Recognition of a helical face of Cas2 by a nanobody

A protein surface rich in lysine and arginine poses a problem for any binder: its side chains are long, mobile and well hydrated, and every contact must repay the cost of displacing water. The site considered here is such a surface, a mostly helical face of the CRISPR-associated endoribonuclease Cas2 from an unclassified member of the Spirochaetota. The binder is a nanobody of 113 residues. All structures and binding effects described here are inferred by computation, not measured.

The target sequence is: MNTWLILYDIRNNKRLRRIAKLMERYGVRVQKSVFEIMCSEKTLEKIRYKSKAILEEEDSLIIIRLCAKCWQKKIQHGVKTDGIGEYKQYIVL

The starting nanobody is: EVQLVESGGGVVQPGGSLRLSCVASRISSFLEASAWYRQTPGNQRDWLATIFPDGDTDYADSVKGRFTVSRDNAKNTVYLQMNSLRPEDTALYYCRDLRNDYWGQGTLVTVSS

Backbone model:
């Protein structure tokens, strides 16, 4: 089990919705286009192929492996975006 | 270099079925992770289904329950079984090797009364 941070910039609304839906199946949204996912490397490889099937050349997706202690020590300003049902329609930058 | 060839397209009535095939014409380690797409004029390709190296599968909501992707490793072939076809399924269907980003030429499926 590892902690992964996935960041994306998707240039089409249909593909954006598909990527977001995919990430929501596996993890927690921490920013508008940033997800935290806790999974094995095998599960991550499947997520990579699922993402690749959806992405086009103009899109960007970055995956970063994080140490759990490092992630727990993150510094946040503004509205938290990791909560269940806590946000309405807010956007935090 | 790998070439992909789709086949099995044709004209079918609504509610009918077709099975599409995608064959790699060259060597060897291809078709481990493969996907099917379709395209209508004026639109980008639309992802439909993926089969992964472990044999697991994934489907777009629009085709889940109606389409089934499968693989025959002995024939280096990936299939798309399409059931309960609807007029909106009319499109040019493509297969893709996800590992190497090779695409087929496409096979036309027309669903009409």
């Amino acid at each position: 089990m590892n902690t992964w941070l996935i960041l994306y910039d998707i240039r089409n609304n249909k593909r954006l919705r598909r990527i977001a839906k995919l990430m929501e199946r596996y993890g927690v949204r921490v920013q508008k286009s940033v997800f935290e996912i806790m999974c094995s490397e095998k599960t991550l490889e499947k997520i990579r192929y699922k993402s690749k099937a959806i992405l086009e050349e103009e899109d960007s997706l970055i995956i970063i492996r994080l140490c759990a202690k490092c992630w727990q020590k993150k510094i946040q300003h503004g509205v938290k975006t990791d909560g269940i049902g806590e946000y309405k329609q807010y956007i935090v930058l | 270099e790998v070439q992909l060839v789709e086949s099995g397209g044709g004209v079918v009535q609504p509610g009918g079925s077709l099975r599409l095939s995608c064959v790699a014409s060259r060597i060897s380690s291809f078709l481990e992770a493969s996907a099917w797409y379709r395209q209508t004029p004026g639109n980008q390709r639309d992802w439909l289904a993926t089969i992964f190296p472990d044999g697991d599968t994934d489907y777009a909501d629009s085709v889940k329950g109606r389409f089934t992707v499968s693989r025959d490793n002995a024939k280096n072939t990936v299939y798309l079984q399409m059931n309960s076809l609807r007029p909106e399924d009319t499109a040019l269907y493509y297969c893709r090797d996800l590992r190497n980003d090779y695409w087929g030429q496409g096979t036309l499926v027309t669903v009409s009364s």

Numbering runs sequentially along each chain and follows no antibody scheme. Each mutant carries one replacement in the parent, meaning the best nanobody so far.

The first mutant carries S28I in CDR1, where the serine has no lasting contact with Cas2. Taken on its own, S28I is predicted to favor binding strongly, and this mutant becomes the parent. Ile28 has no lasting contact either, although framework Trp47 now rests against target Ile54. An indirect effect on loop conformation is possible, but the contacts do not explain so large a gain.

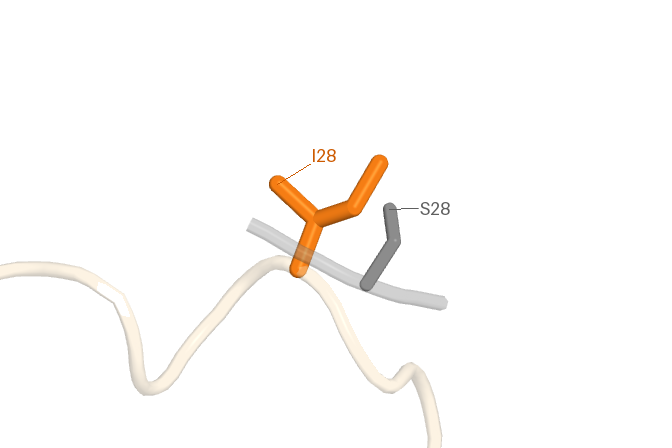
S28I, with the old binder laid onto the new pose, the old side chain in gray and the new in orange; target residues, blue in close-ups, are too distant to be drawn here. Here and below, any dashes link polar atoms that lie close in one sampled model; the text goes by what most predictions agree on, which may be fewer bonds.

F52W enlarges a CDR2 ring that lies against target Lys46, Tyr49 and Lys50. With F52W, the modelled association seems to deteriorate sharply, and the parent is kept. No reliable bound arrangement emerges. The indole is plausibly too large for the space between the tyrosine and the hydrocarbon stems of the lysines.

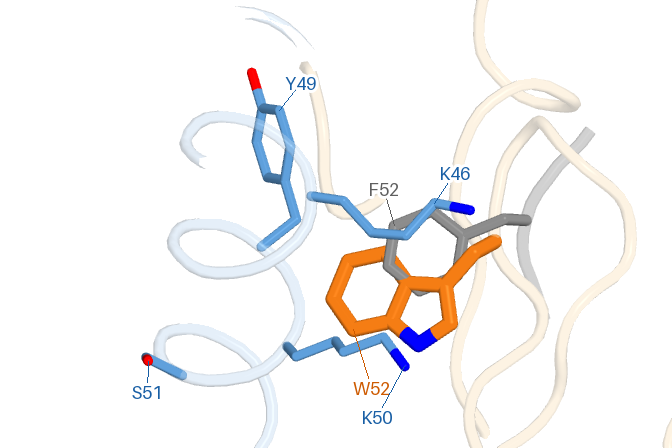
F52W laid onto the parent's pose, with target Lys46, Tyr49, Lys50 and Ser51.

In CDR3, R96W replaces an arginine that hydrogen-bonds to the backbone of target Lys52 while lying near that lysine's positive charge. The replacement greatly weakens predicted affinity, so Arg96 stays. The mutant cannot be placed on Cas2 with confidence. Any relief of charge repulsion is probably outweighed by removing the arginine's hydrogen bond or by introducing a broad, rigid ring.

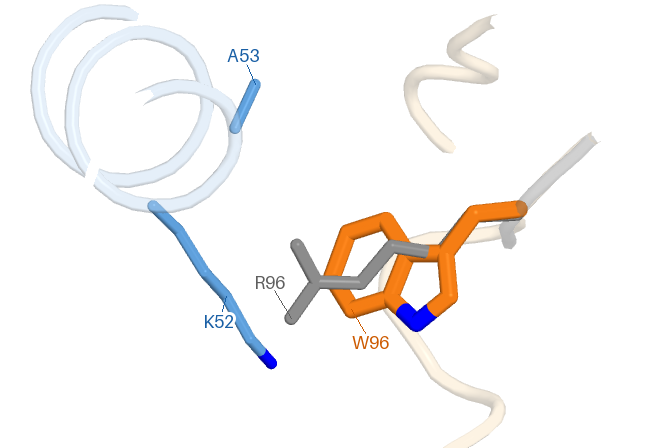
R96W laid onto the parent's pose, with target Lys52 and Ala53.

A33H puts an imidazole in CDR1, where the alanine's methyl group meets target Tyr49. This mutant's computed grip is far looser than the parent's, and it is set aside. Its position on the target is uncertain. The likely reading is that the nanobody approaches Tyr49 too closely here to admit a ring.

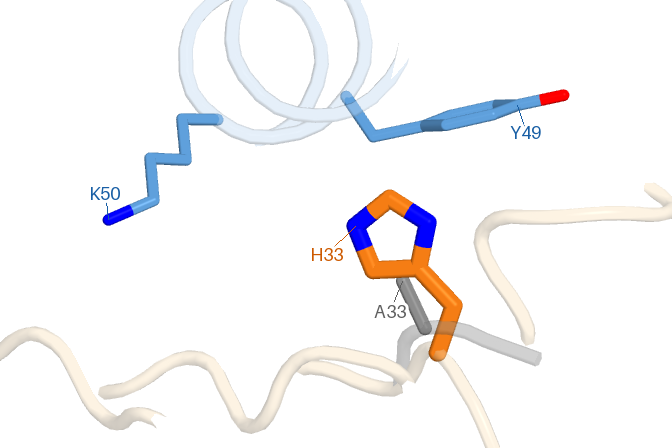
A33H laid onto the parent's pose, with target Tyr49 and Lys50.

L98F alters a CDR3 leucine whose side chain touches target Tyr49 and Ala53 and whose backbone hydrogen-bonds to target Lys52. The predicted effect is strongly unfavorable, and the leucine is retained. No well-defined complex results, which suggests that a flat ring fits this spot less readily than a branched aliphatic group.

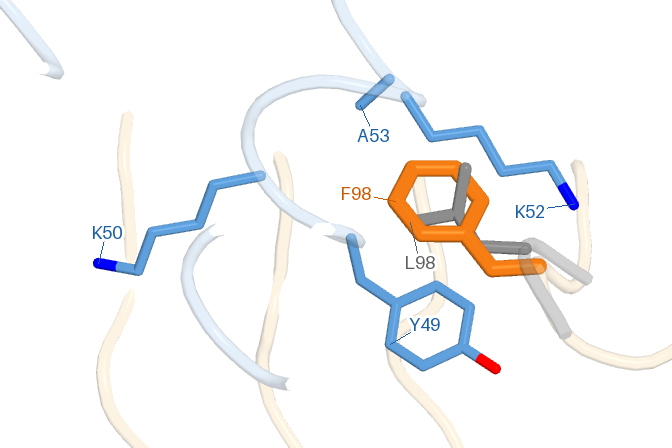
L98F laid onto the parent's pose, with target Tyr49, Lys50, Lys52 and Ala53.

F52Y adds a hydroxyl to the CDR2 phenylalanine that rests on target Lys46, Tyr49 and Lys50. With F52Y present, the binder's hold is expected to loosen, and the parent stands. Tyr52 touches the same residues, but binder Asp56 loses its salt bridge to target Lys50, and binder Trp47 leaves target Ile54. Accommodating the hydroxyl may shift the nanobody enough to disturb these contacts.

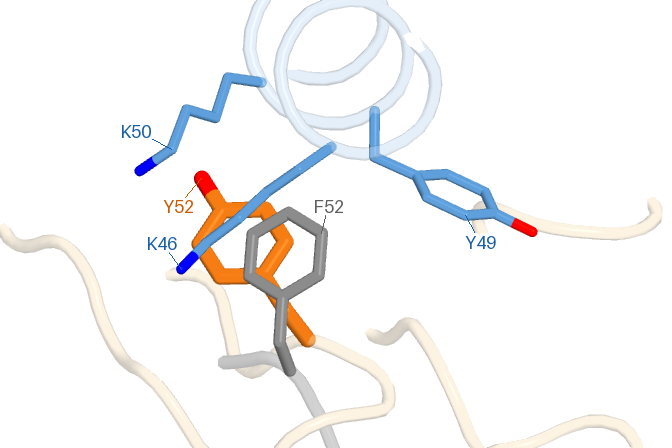
F52Y, with target Lys46, Tyr49 and Lys50.

R99E reverses the charge of a CDR3 residue that only grazes target Tyr49 and Lys52. By itself, R99E is predicted to disfavor binding strongly, and it is not adopted. Locally there are gains: Glu99 forms a salt bridge with target Arg48, a hydrogen bond to Tyr49 and a backbone hydrogen bond to Lys52, while binder Pro53 settles on Tyr49. In the framework, however, Gln44 loses its hydrogen bond to target Arg15, and both Asp46 and Trp47 part from target Arg18. The new attraction may tilt the nanobody toward one end of the site at the expense of the other.

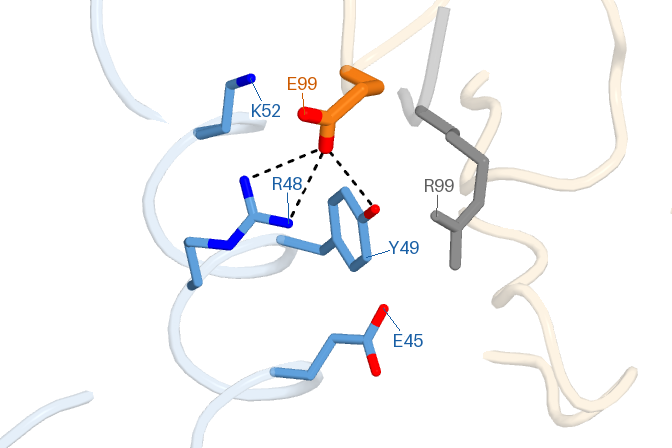
R99E, with target Glu45, Arg48, Tyr49 and Lys52.

D101E lengthens by one methylene the CDR3 acid that pairs with target Lys52. With D101E, the computed association seems to deteriorate, so the aspartate remains. Glu101 keeps the salt bridge and also lies against the lysine, so the contacts offer no clear explanation. The cost of ordering a more flexible side chain is one possibility.

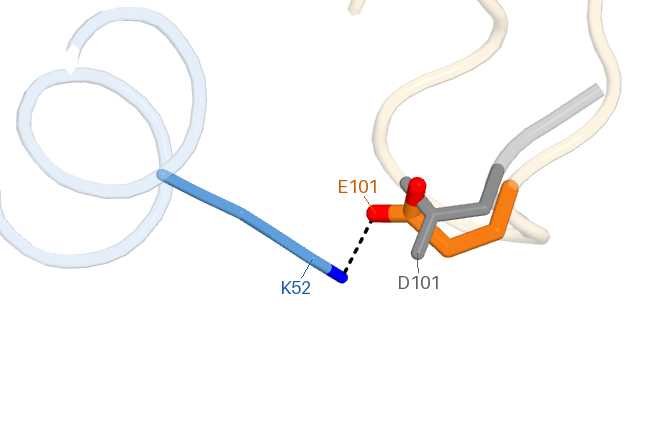
D101E, with target Lys52.

D58E makes the same extension in CDR2, where the aspartate forms salt bridges with target Arg25 and Lys50 and leans on the latter. It greatly weakens predicted affinity, and the parent is unchanged. Glu58 still pairs with Arg25 and touches Lys50, but no longer pairs with the lysine's charge. Binder Pro53 gains contact with target Tyr49, whereas binder Asp46 loses its bridges to target Lys14 and Arg18, and binder Trp47 lifts off target Ala53. As with R99E, displacement of the framework probably contributes to the loss.

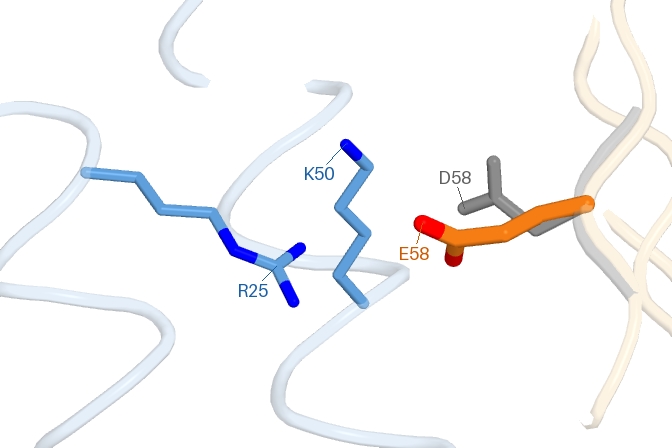
D58E, with the old binder laid onto the new pose beside target Arg25 and Lys50.

F52L exchanges the CDR2 ring lying on target Lys46, Tyr49 and Lys50 for an aliphatic side chain. The mutant's predicted grip is tighter than before, and it becomes the parent, now carrying S28I and F52L. Leu52 touches the same target residues as the phenylalanine did. Since leucine fares better than phenylalanine, tyrosine worse and tryptophan much worse, the spot seems to suit a compact nonpolar group and to have no need of aromatic stacking.

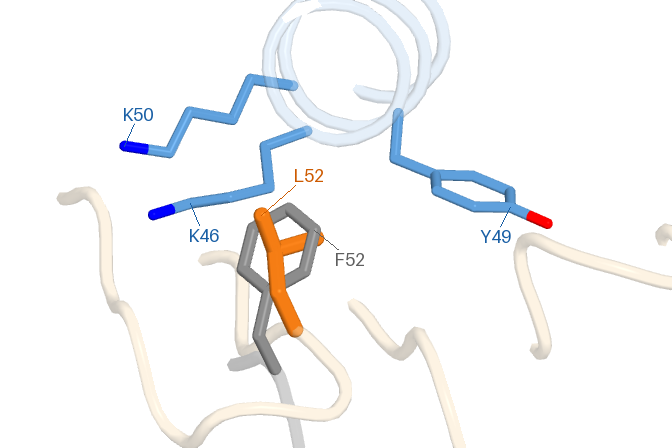
F52L, with target Lys46, Tyr49 and Lys50.

A33H is now made in the Leu52 parent, where the CDR1 alanine still meets target Tyr49. The predicted effect is strongly unfavorable, and Ala33 is kept. Again there is no dependable model of the complex. The smaller residue at binder position 52 apparently does not make room for histidine.

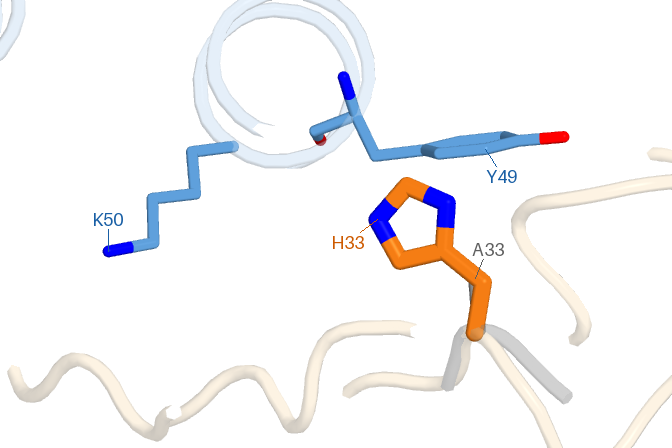
A33H laid onto the Leu52 parent's pose, with target Tyr49 and Lys50.

L98W places an indole at the CDR3 position that covers target Tyr49 and Ala53 and bonds through its backbone to Lys52. With L98W present, the hold is expected to loosen greatly, and the parent stands. The mode of binding is unresolved. Excess bulk probably keeps the loop from lying close to the helix.

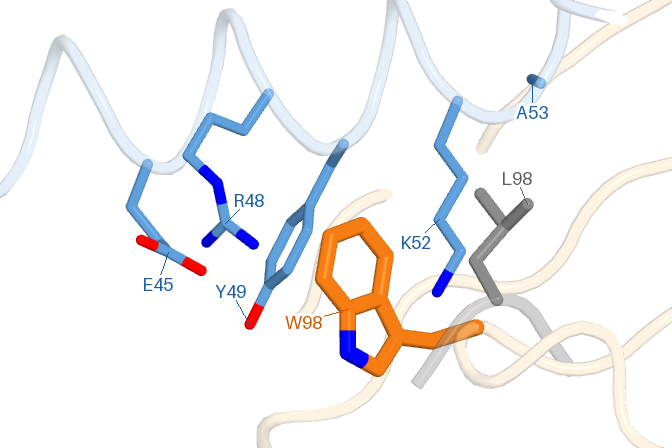
L98W, with target Glu45, Arg48, Tyr49, Lys52 and Ala53.

F30R introduces a positive charge in CDR1, in place of a phenylalanine with no persistent target contact. Taken on its own, F30R appears roughly binding-neutral in the model, and it is not carried forward. Arg30 likewise finds no steady partner, although binder Arg99 now rests on target Tyr49. The position presumably tolerates so different a residue because it lies outside the interface.

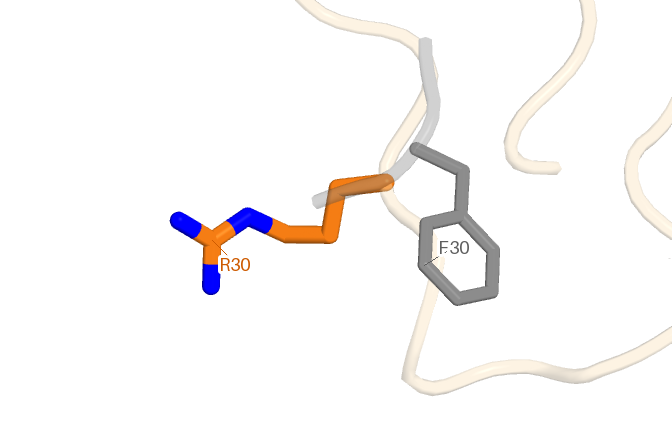
F30R, with no target residue near enough to be drawn.

D56K reverses the charge of a CDR2 aspartate that lies against target Lys46 and pairs with both Lys46 and Lys50. With D56K, the modelled association deteriorates severely, and Asp56 stays. No trustworthy pose is found. The likely cause is that an ammonium group facing these lysines turns attraction into repulsion.

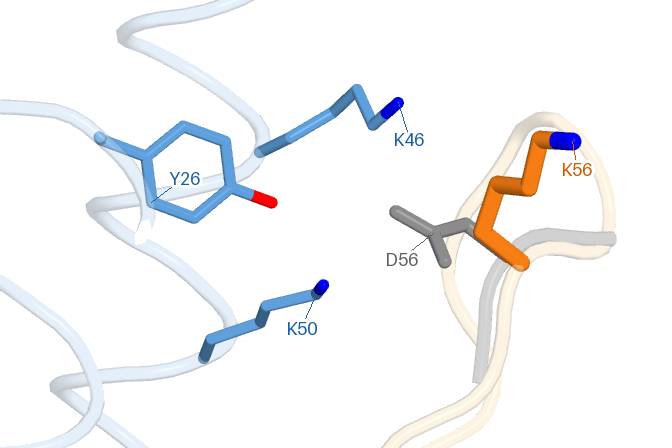
D56K laid onto the parent's pose, with target Tyr26, Lys46 and Lys50.

L98F is next made in the Leu52 parent, whose Leu98 still touches target Tyr49 and Ala53 and makes the backbone hydrogen bond to Lys52. It weakens predicted affinity, though less drastically than in the earlier parent, and is not adopted. This time a complex can be described: Phe98 lies on target Tyr49, Lys52 and Ala53, binder Glu32 hydrogen-bonds to Tyr49, and binder Thr50 reaches Ala53. The backbone hydrogen bond to Lys52 is gone, however. The ring may prop the loop away from the helix, at a cost that the added contacts do not repay.

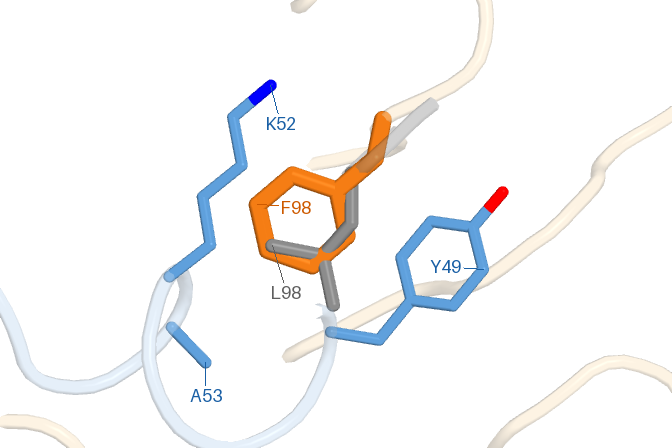
L98F in the Leu52 parent, with target Tyr49, Lys52 and Ala53.

D101K puts a lysine in place of the CDR3 aspartate paired with target Lys52. The mutant's computed grip is far looser than before, and the parent is kept. Its bound geometry is uncertain, but exchanging a salt bridge for neighboring like charges would account for the result.

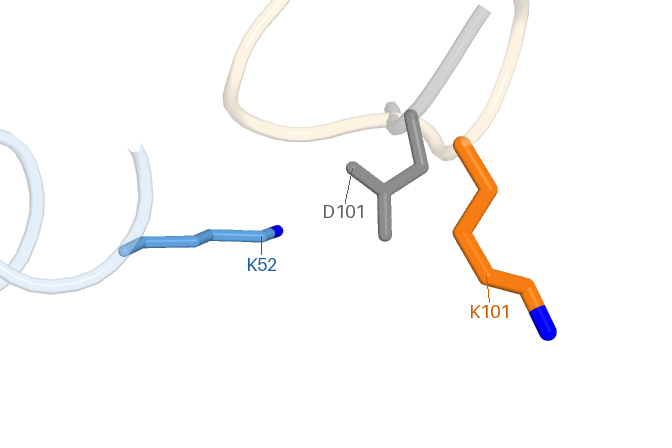
D101K laid onto the parent's pose, with target Lys52.

D101G removes the side chain of that same partner of target Lys52. The predicted effect is strongly unfavorable, and Asp101 remains. No convincing complex emerges. Because glycine adds no positive charge, loss of the carboxylate may be damaging in itself, although greater loop flexibility could also contribute.

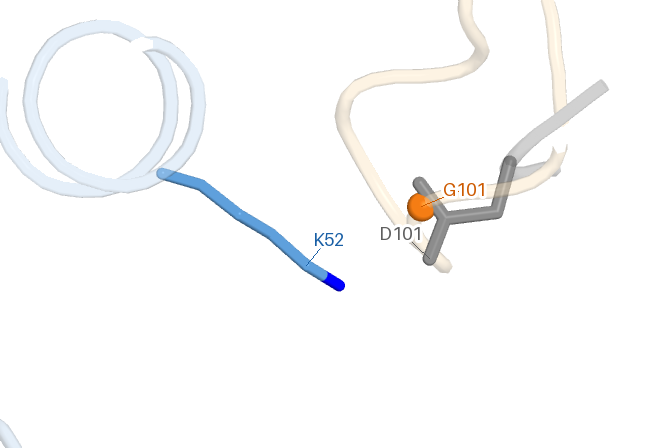
D101G laid onto the parent's pose, with target Lys52.

The best design overall carries S28I and F52L. It has a confidently modelled interface and is predicted to bind far better than the starting nanobody.

Its sequence is: EVQLVESGGGVVQPGGSLRLSCVASRIISFLEASAWYRQTPGNQRDWLATILPDGDTDYADSVKGRFTVSRDNAKNTVYLQMNSLRPEDTALYYCRDLRNDYWGQGTLVTVSS

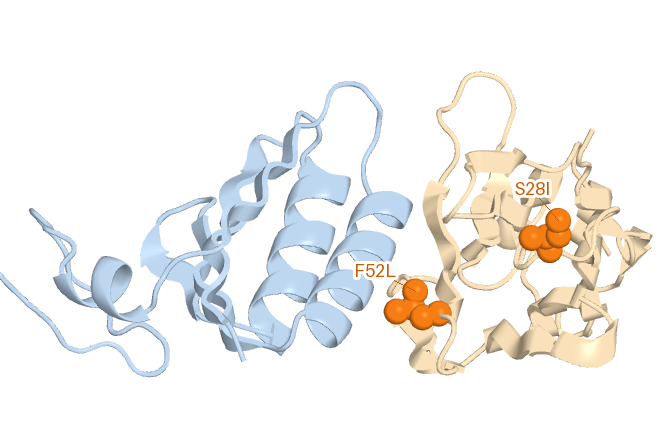
The whole final complex, with Cas2 in pale blue, the nanobody in pale orange, and the side chains introduced by S28I and F52L as orange spheres.

For this target, the predictions favor compact nonpolar side chains around target Tyr49, namely binder Ala33, Leu52 and Leu98, and disfavor the bulkier rings tried at those positions. Around this center they favor acids facing the target's basic residues: binder Asp56 at Lys46 and Lys50, Asp58 at Arg25, and Asp101 at Lys52. Length appears to matter as well as charge, since glutamate serves less well at 58 and 101. Lysine at 56 or 101 and glycine at 101 are strongly disfavored. The preferred designs also retain the hydrogen bonds that binder Arg96 and the Leu98 backbone make to target Lys52.

The framework carries the other end of the modelled interface, with binder Gln44 at target Arg15, Asp46 at Lys14 and Arg18, and Trp47 on Arg18, Ala53 and Ile54. Binder Tyr37 and Asp61, with Asp54 of CDR2, add polar contacts to target Ala53, Lys21 and Lys46, respectively. None of these positions is varied directly, but replacements that disturb Gln44, Asp46 or Trp47 fare worse even when they gain contacts elsewhere. Away from the interface, the predictions strongly prefer isoleucine to serine at binder position 28, for reasons that remain unclear.